A Nanobody Against a YCII-Related Protein, Change by Change

Our target was the YCII-related domain-containing protein from Deinococcus, shown here as a sequence that may be one domain of it: MSENLFVLIVKYIRPSAEVEARRVEHREWLDVYYRQGRFLVSGPQVPRDGGIILAKGGTKADWEKIAQEDPFVTSGVAVYEVIEFEPVKRHGSLNLPDVPAVQ
The starting nanobody, numbered sequentially along its chain, was: QVQLVESGGGLVQAGDSLTLSCAASGRTISDLAMGWFRQHPGKEREFVASISSSGFATYYADSVKGRFTISRDDVKNMVYLQMNSLKPEDTAVYYCAASRYLITRGNEEIIDYWGQGTQVTVSS

Here is the predicted structure of the unmutated complex.
Amino acid sequence: MSENLFVLIVKYIRPSAEVEARRVEHREWLDVYYRQGRFLVSGPQVPRDGGIILAKGGTKADWEKIAQEDPFVTSGVAVYEVIEFEPVKRHGSLNLPDVPAVQ
Amino acid sequence: QVQLVESGGGLVQAGDSLTLSCAASGRTISDLAMGWFRQHPGKEREFVASISSSGFATYYADSVKGRFTISRDDVKNMVYLQMNSLKPEDTAVYYCAASRYLITRGNEEIIDYWGQGTQVTVSS
């Protein structure tokens, strides 16, 4: 059965200089979940008012708690919204084999 | 739009318990984080407690940890604050709050909807 996916929306709530001061720590935190295969893709929004992370597996509650570990959150420069969805279609180029592909 | 209406405030004695309720209307709160803030006379509003949209992530100010419990009932569109072992320092106007973002601090800028407040007075 396919796992649910999550959109983690990061909103910056401090000036850009304060956010940039935490970016290395934030990237190291992201890498933990990338190495686990739980983060699929992420990046800053355009315009750069925050970020977006696409994550897979687990529950909404899991991601709510994991989001609070982000150095951006523990330092007070950002907050998260957590959106859960059931993937029902994908392009075949995405490596999500349990989601039906449209070829 | 969401409207939030608090109830259950009043005058109690130190050591008593009290449950605050927040009734939401306009739409379901199931996708919103919910919280309680309070304002002491002459002070800025401060964070008390919050609960994530899933209901499993809860956060508390240090001053209320272990005494207060936040909960939600998304079927009834209600949020509750159970306040035990009340102290005179808990005297304040209590506000219900809702946000699309997780509420973990006194970040009022992220709050999308506020209630009008309910007075809690704890006499010694």
Nothing here was measured in a laboratory: the structures came from a prediction model, and each effect was called from how that model rated the interface.

The first candidate carried p.Tyr101Phe, p.Arg105Ser and p.Asn107Gln, all in CDR3. With these mutations, predicted binding came out about equal to the incumbent's, so the starting design stayed. Tyr101 had lain against the target's Lys11, Val79, Tyr80 and Glu81, and Phe101 covered the same four. Residue 105 had no lasting contact either way, while Gln107 kept the target's Ile13 and added Val79. The aromatic ring at 101 probably mattered more than its hydroxyl.

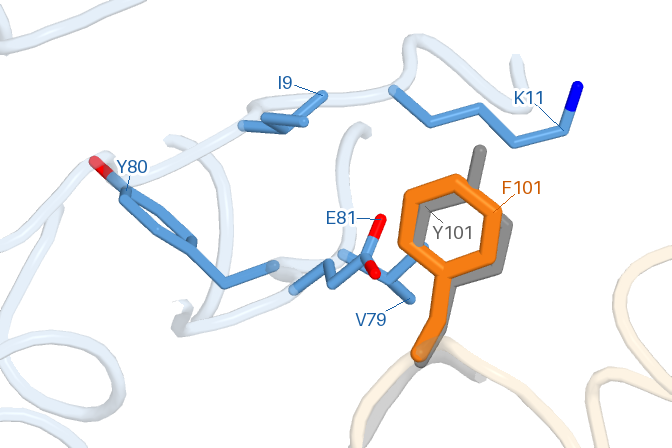
Close-up of p.Tyr101Phe beside the target's Ile9, Lys11, Val79, Tyr80 and Glu81, with the old side chain gray, the new one orange and the target's residues blue. In every panel, a dashed line is a polar contact in that particular model; some don't hold up in repeat predictions, and the text doesn't count them.

Next came p.Ser52Glu and p.Phe56Tyr in CDR2, with p.Tyr101Leu in CDR3. As a result of this set, predicted affinity decreased sharply, and the incumbent stayed. Ser52 had hydrogen-bonded to the target's Glu64, Phe56 had covered Ala61, and Tyr101 had held its four-residue patch. The model could not place the new candidate reliably, so its contacts can't be read. One likely problem was Glu52, which would bring a negative charge towards another in Glu64.

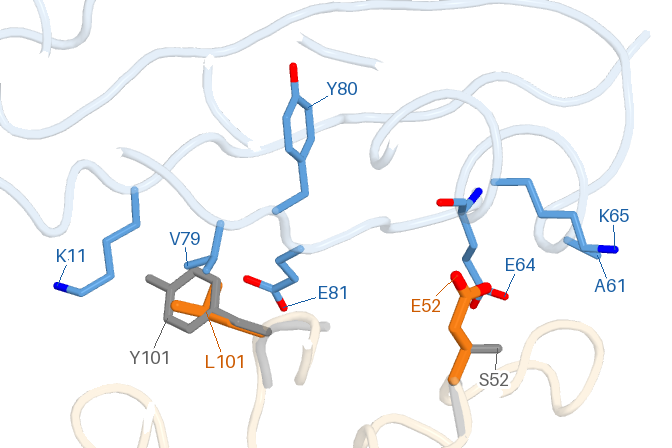
Close-up of p.Ser52Glu and p.Tyr101Leu, laid onto the earlier design's pose, with the target's Lys11, Ala61, Glu64, Lys65, Val79, Tyr80 and Glu81.

The following candidate combined p.Ser52Asp in CDR2 with p.Leu102Val and p.Arg105Trp in CDR3. Scoring of this trio against the target placed it far below the incumbent in predicted binding, and it was dropped. Leu102 had touched the target's Glu64, while its backbone paired with that of Tyr80. Again no dependable pose emerged. Asp52 may have repelled Glu64, but the mutations were not separated.

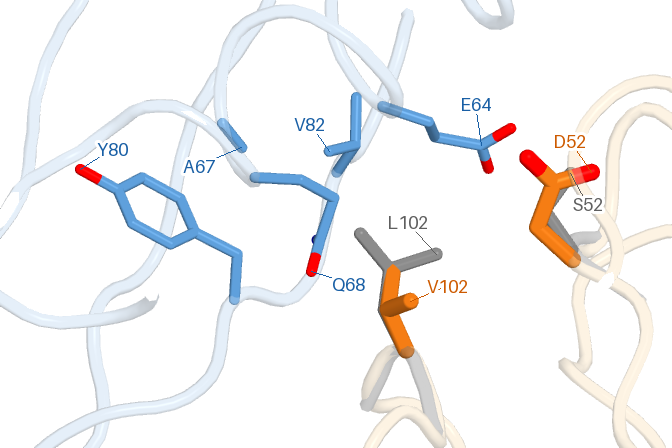
Close-up of p.Ser52Asp and p.Leu102Val with the target's Glu64, Ala67, Gln68, Tyr80 and Val82.

Then three CDR3 mutations arrived together: p.Arg100Leu, p.Leu102Phe and p.Thr104Leu. With them, predicted binding came out far weaker than for the incumbent, which stayed. Arg100 had formed a salt bridge with the target's Glu81, and Thr104 had rested on Gln68. The new arrangement was too uncertain to read, but leucine has no charge to offer Glu81, a plausible part of the loss.

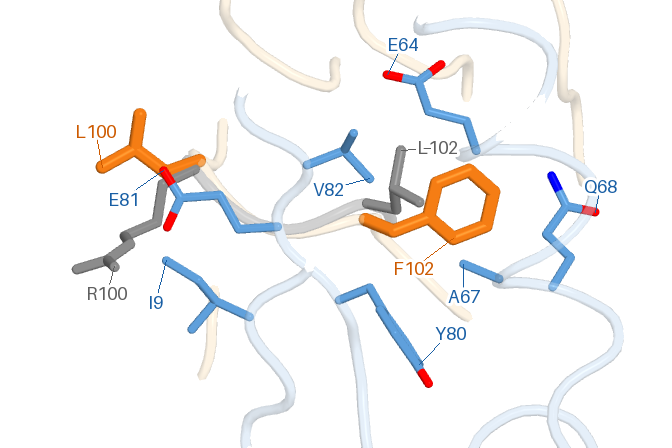
Close-up of p.Arg100Leu and p.Leu102Phe with the target's Ile9, Glu64, Ala67, Gln68, Tyr80, Glu81 and Val82.

p.Leu102Phe returned in the next candidate, now beside p.Ala57Leu in CDR2. As a result of the pair, predicted affinity increased, and this design became the incumbent. Ala57 had only grazed the target's Glu64; Leu57 lay against both Glu64 and Gln68. Phe102 moved its side-chain contact from Glu64 to Gln68 and kept the backbone pairing with Tyr80, while the binder's Tyr59 let go of Gln68. The larger side chain at 57 probably helped by covering more surface, though the pair was not split.

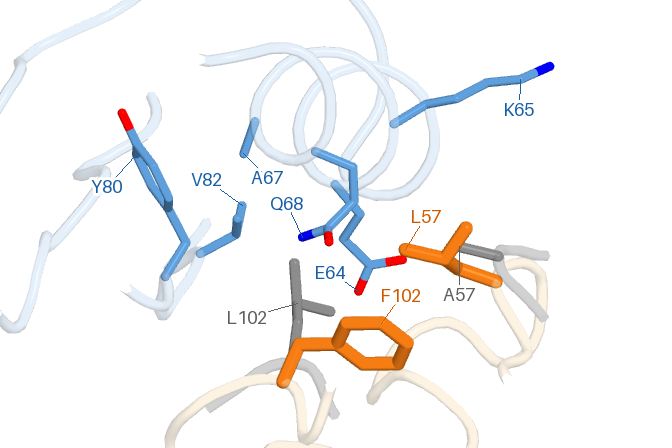
Close-up of p.Ala57Leu and p.Leu102Phe with the target's Glu64, Lys65, Ala67, Gln68, Tyr80 and Val82.

On that design, p.Ser52Asn in CDR2 joined p.Asn107Ile and p.Ile110Met in CDR3. Scoring of the combination against the target placed it far below the incumbent by prediction, so nothing was carried forward. Ser52 had bonded to the target's Glu64, Asn107 had lightly touched Ile13, and Ile110 had covered Lys11 and Val79. The replacements had no trustworthy placement. Asparagine is bulkier than serine and may have crowded position 52, but the contacts cannot confirm it.

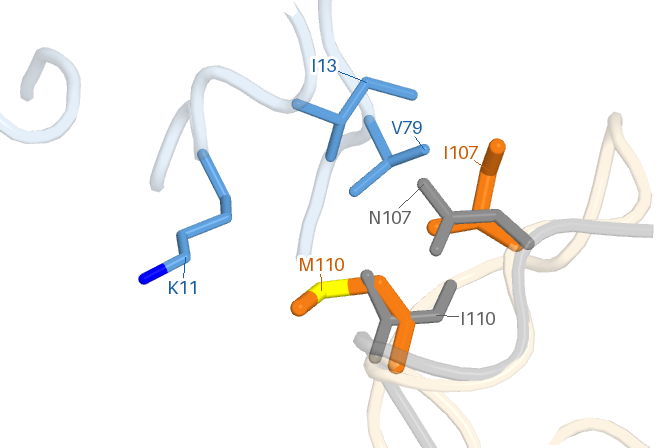
Close-up of p.Asn107Ile and p.Ile110Met with the target's Lys11, Ile13 and Val79.

The next candidate changed CDR2 alone: p.Ser52Tyr, p.Phe56Leu and p.Leu57Glu. With these mutations, binding was predicted to be far weaker than for the incumbent, which held its place. Yet the pose was readable. Tyr52 lay on the target's Glu64 and Gln68 and hydrogen-bonded to Gln68, losing Ser52's bond to Glu64. Leu56 still covered Ala61, and Glu57 sat against Glu64 and Lys65. Tyr59 regained Gln68, and Phe102 gained Glu64 and Ala67. Contact was plentiful, then, but Glu57 beside Glu64 puts like charges together, a possible cost.

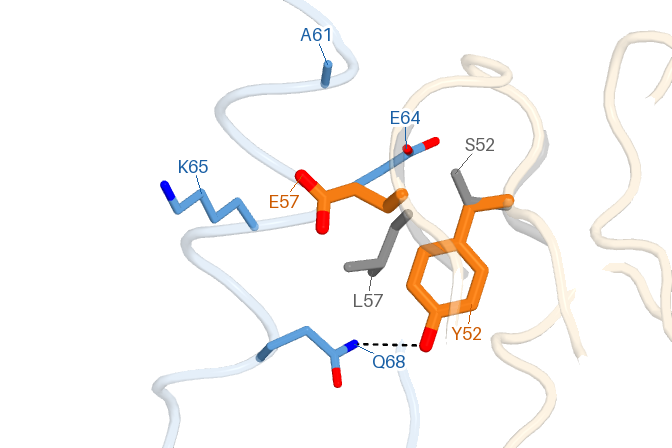
Close-up of p.Ser52Tyr and p.Leu57Glu with the target's Ala61, Glu64, Lys65 and Gln68.

After that came p.Asp31Ser in CDR1, with p.Phe102Met and p.Asn107Leu in CDR3. As a result, predicted affinity increased, and the candidate became the incumbent. Residue 31 merely brushed the target's Lys60 before and after. Met102 reached both Glu64 and Gln68 while keeping the backbone pairing with Tyr80. Leu107 settled firmly on Ile13, where Asn107 had made only light contact. Ser53 gained a backbone hydrogen bond to Glu64, and Leu57 lost Gln68. Greasy leucine against greasy isoleucine is a natural match, though credit belongs to the set.

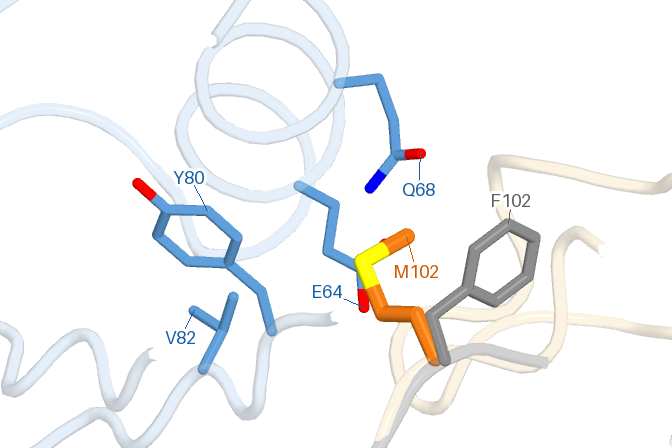
Close-up of p.Phe102Met with the target's Glu64, Gln68, Tyr80 and Val82.

Two CDR3 mutations followed, p.Tyr101Gly and p.Arg105Tyr. Scoring of the pair against the target placed it far below the incumbent in predicted binding, and it was set aside. Tyr101 had covered the target's Lys11, Val79, Tyr80 and Glu81; Arg105 had hovered near the stretch from Val73 to Gly76. No reliable pose survived. Glycine has no side chain to cover that patch, which probably contributed.

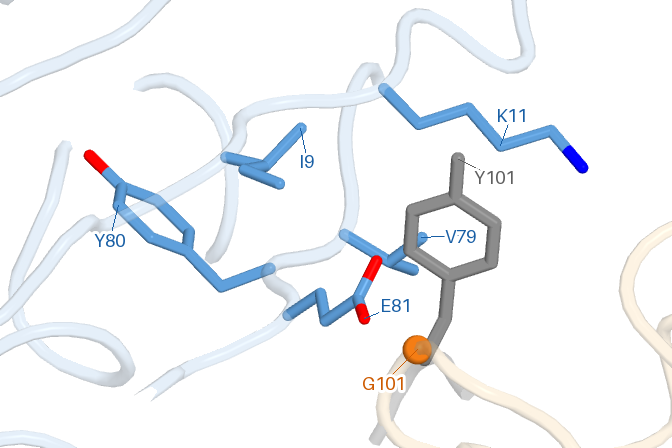
Close-up of p.Tyr101Gly with the target's Ile9, Lys11, Val79, Tyr80 and Glu81.

The next set was p.Leu57Phe in CDR2, with p.Leu107Asn and p.Glu109Met in CDR3. With it, predicted binding came out far weaker than for the incumbent, which stayed. Leu57 had rested on the target's Glu64 and Lys65, Leu107 had covered Ile13, and Glu109 had barely reached Ile13. The new contacts could not be read. Asn107 had served in earlier designs, so its return alone seems an unlikely cause of so large a drop.

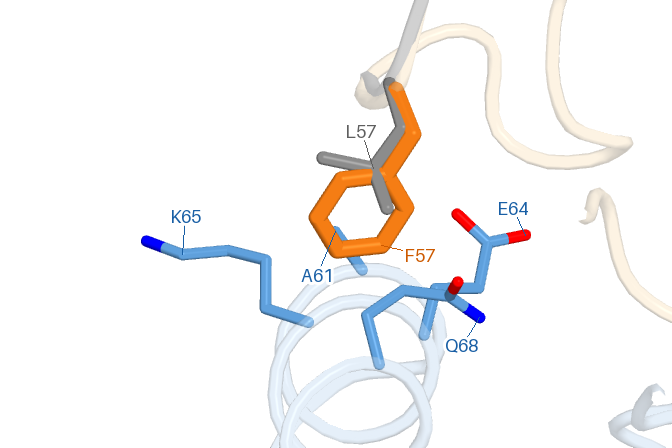
Close-up of p.Leu57Phe, laid onto the earlier design's pose, with the target's Ala61, Glu64, Lys65 and Gln68.

CDR2 then took p.Ser52Lys and p.Ser54Leu. As a result, predicted affinity decreased greatly, and the incumbent was kept. Ser52 had hydrogen-bonded to the target's Glu64. Ser54 had done so through both side chain and backbone, while touching Lys60 and Ala61. The pose was lost. Leucine's side chain cannot hydrogen-bond, so Leu54 would give up one of those links; Lys52, oppositely charged to Glu64, evidently did not make up for it.

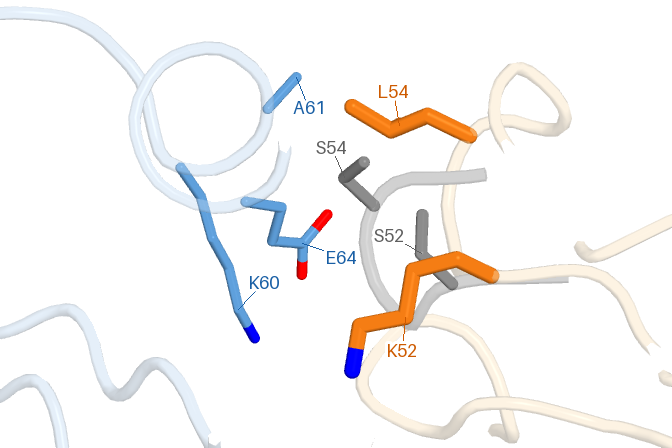
Close-up of p.Ser52Lys and p.Ser54Leu with the target's Lys60, Ala61 and Glu64.

p.Leu57Phe came back, this time with p.Met102Leu in CDR3. Scoring of the two against the target placed them below the incumbent, a plain predicted loss, and they were not kept. Phe57 held the target's Glu64 and Lys65 and added Ala61. Leu102 kept Glu64 and the backbone pairing with Tyr80 but lost Gln68. Leucine's shorter reach may explain that lost contact, but the pair leaves the blame unassigned.

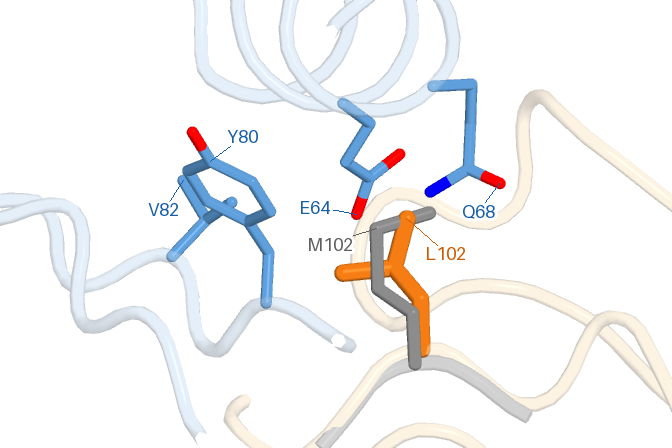
Close-up of p.Met102Leu with the target's Glu64, Gln68, Tyr80 and Val82.

In CDR3, p.Arg100Asn was paired with p.Leu107Thr. With these mutations, binding was predicted to be weaker than for the incumbent, which remained. Asn100 still touched the target's Glu81 but had no salt bridge, and Thr107 only skimmed Ile13 and Val79. Met102 lost its side-chain contacts with Glu64 and Gln68, and Ile110 lost Val79, while Tyr59 gained a hydrogen bond to Gln68. Losing arginine's positive charge opposite Glu81 was a likely part of the cost.

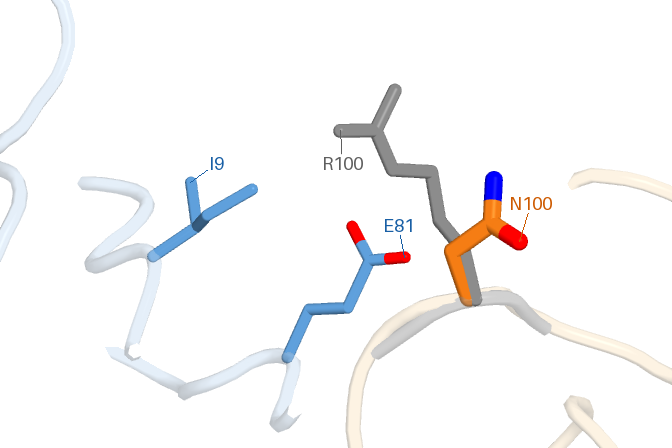
Close-up of p.Arg100Asn with the target's Ile9 and Glu81.

Another candidate spanned three loops: p.Ser31Trp in CDR1, p.Leu57Pro in CDR2 and p.Tyr101Phe in CDR3. As a result, predicted affinity fell steeply, and the incumbent stayed. Phe101 kept all four of Tyr101's target contacts, and Trp31 still only brushed Lys60. Pro57 held Glu64 but lost Lys65, and Ser53 lost its backbone bond to Glu64. Tyr59 gained a bond to Gln68, Met102 touched Tyr80, and Ile110 reached Lys11. These modest shifts don't explain so large a drop.

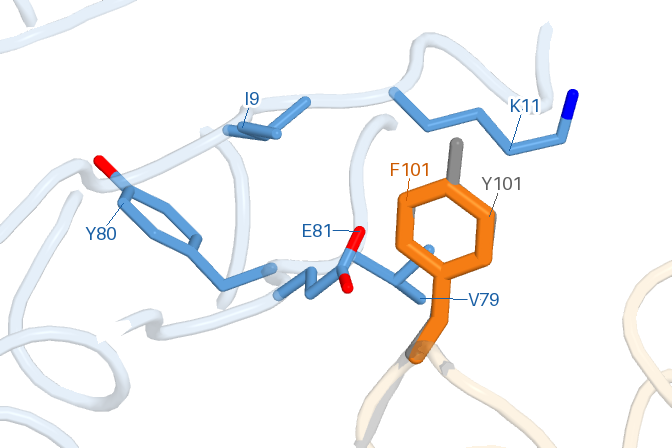
Close-up of p.Tyr101Phe with the target's Ile9, Lys11, Val79, Tyr80 and Glu81.

Next, p.Ser31Asp in CDR1 accompanied p.Tyr101Glu in CDR3. Scoring of this pair against the target placed it far below the incumbent by prediction, and it went no further. Asp31 had been present in earlier designs, which draws suspicion to position 101. There, Glu101 would set a negative charge near the target's Glu81 in place of an aromatic ring. The pose itself was too uncertain to show what happened.

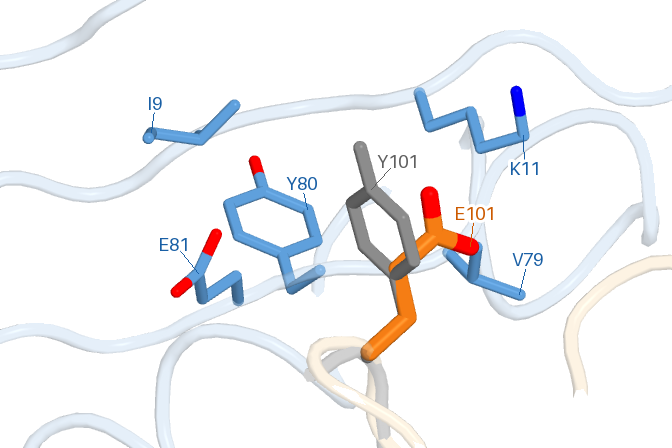
Close-up of p.Tyr101Glu, laid onto the earlier design's pose, with the target's Ile9, Lys11, Val79, Tyr80 and Glu81.

The candidate after that joined p.Phe56Leu and p.Leu57Asn in CDR2 to p.Tyr101Phe in CDR3. With these mutations, predicted binding came out stronger than for the incumbent, and the design took its place. Leu56 still covered the target's Ala61, and Phe101 kept the whole of Tyr101's patch. Asn57 stayed against Lys65 and gained hydrogen bonds to Glu64 and to the backbone of Ala61. Arg105 picked up a bond to the backbone of Gly76, and Ser52 now also lay against Glu64, although Ser53 lost its backbone bond there. A polar side chain at 57 seems to suit these polar neighbors, but the three mutations came together.

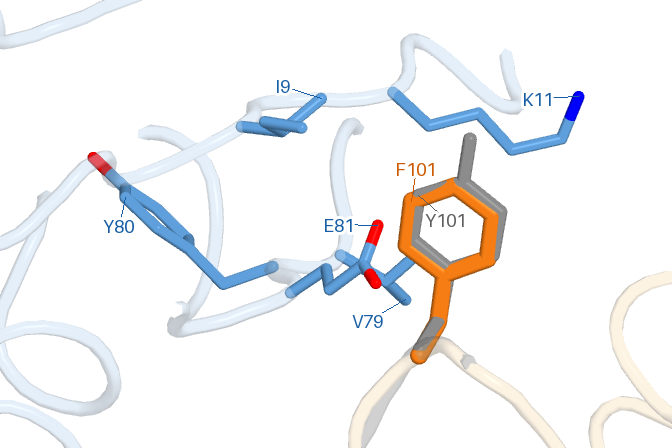
Close-up of p.Tyr101Phe with the target's Ile9, Lys11, Val79, Tyr80 and Glu81.

CDR3 then received p.Arg100Gln, p.Phe101Val and p.Met102Ser. As a result, predicted affinity decreased by a wide margin, and the incumbent stayed. Arg100's salt bridge to the target's Glu81, Phe101's broad patch and Met102's hold on Glu64 and Gln68 were all put at stake, and no dependable pose remained. Three neighboring side chains had lost charge or bulk at once, which probably left too little to anchor the loop.

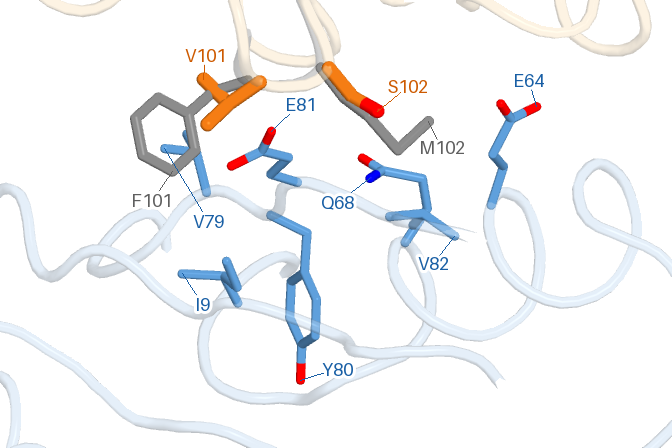
Close-up of p.Phe101Val and p.Met102Ser, laid onto the earlier design's pose, with the target's Ile9, Glu64, Gln68, Val79, Tyr80, Glu81 and Val82.

One more candidate held p.Ser52Ile in CDR2, with p.Arg100Lys and p.Ile110Val in CDR3. Scoring of the trio against the target placed it far below the incumbent in predicted binding, so it was rejected. Ser52 had bonded to the target's Glu64, Arg100 to Glu81, and Ile110 had covered Val79. The pose was unreliable. Lysine keeps arginine's positive charge, so charge alone cannot explain the result; Ile52, unable to hydrogen-bond through its side chain, is one suspect.

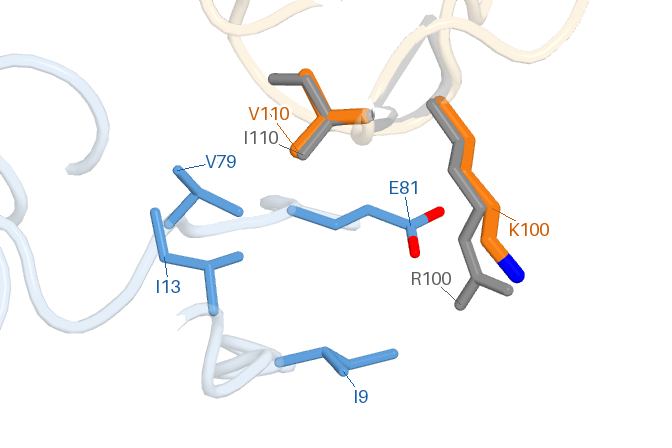
Close-up of p.Arg100Lys and p.Ile110Val with the target's Ile9, Ile13, Val79 and Glu81.

That left the design with Leu56, Asn57 and Phe101 as the overall best, predicted to bind far more strongly than the starting nanobody: QVQLVESGGGLVQAGDSLTLSCAASGRTISSLAMGWFRQHPGKEREFVASISSSGLNTYYADSVKGRFTISRDDVKNMVYLQMNSLKPEDTAVYYCAASRFMITRGLEEIIDYWGQGTQVTVSS

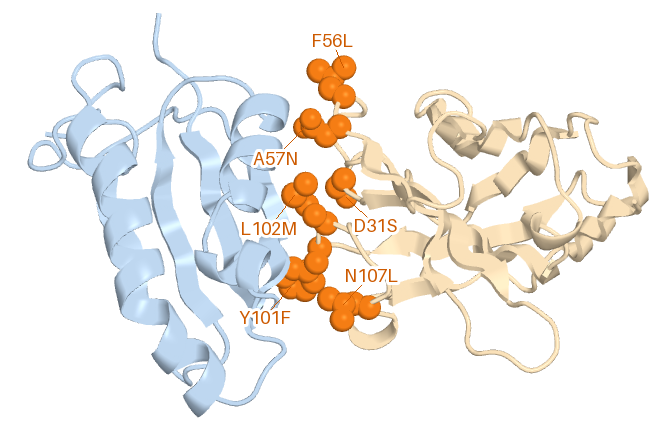
The whole final complex, with the target pale blue, the binder pale orange, and the side chains that differ from the start shown as orange spheres.

What, then, does this target want from a binder? The predictions favor a small, polar CDR2 around the target's Glu64. Serine at 52 and 54 is the safest choice: every replacement tried there sat in a much weaker candidate, though always in company. Position 56 needs a greasy side chain over Ala61, and leucine or phenylalanine can serve. At 57, asparagine appeared in the best design and leucine in an earlier improvement, while glutamate, proline and phenylalanine appeared only in weaker ones.

In CDR3, the predictions favor arginine at 100, facing Glu81, and an aromatic ring at 101, over Lys11, Val79, Tyr80 and Glu81. Tyrosine and phenylalanine both worked there; leucine, valine, glycine and glutamate came only with large losses. Methionine at 102 suits Glu64 and Gln68, leucine at 107 suits Ile13, and isoleucine at 110 is best left alone. Above all, avoid adding negative charge near Glu64 or Glu81, or trimming the side chains at 100 to 102. Because most mutations traveled in groups, these are leanings to test one at a time, not settled rules.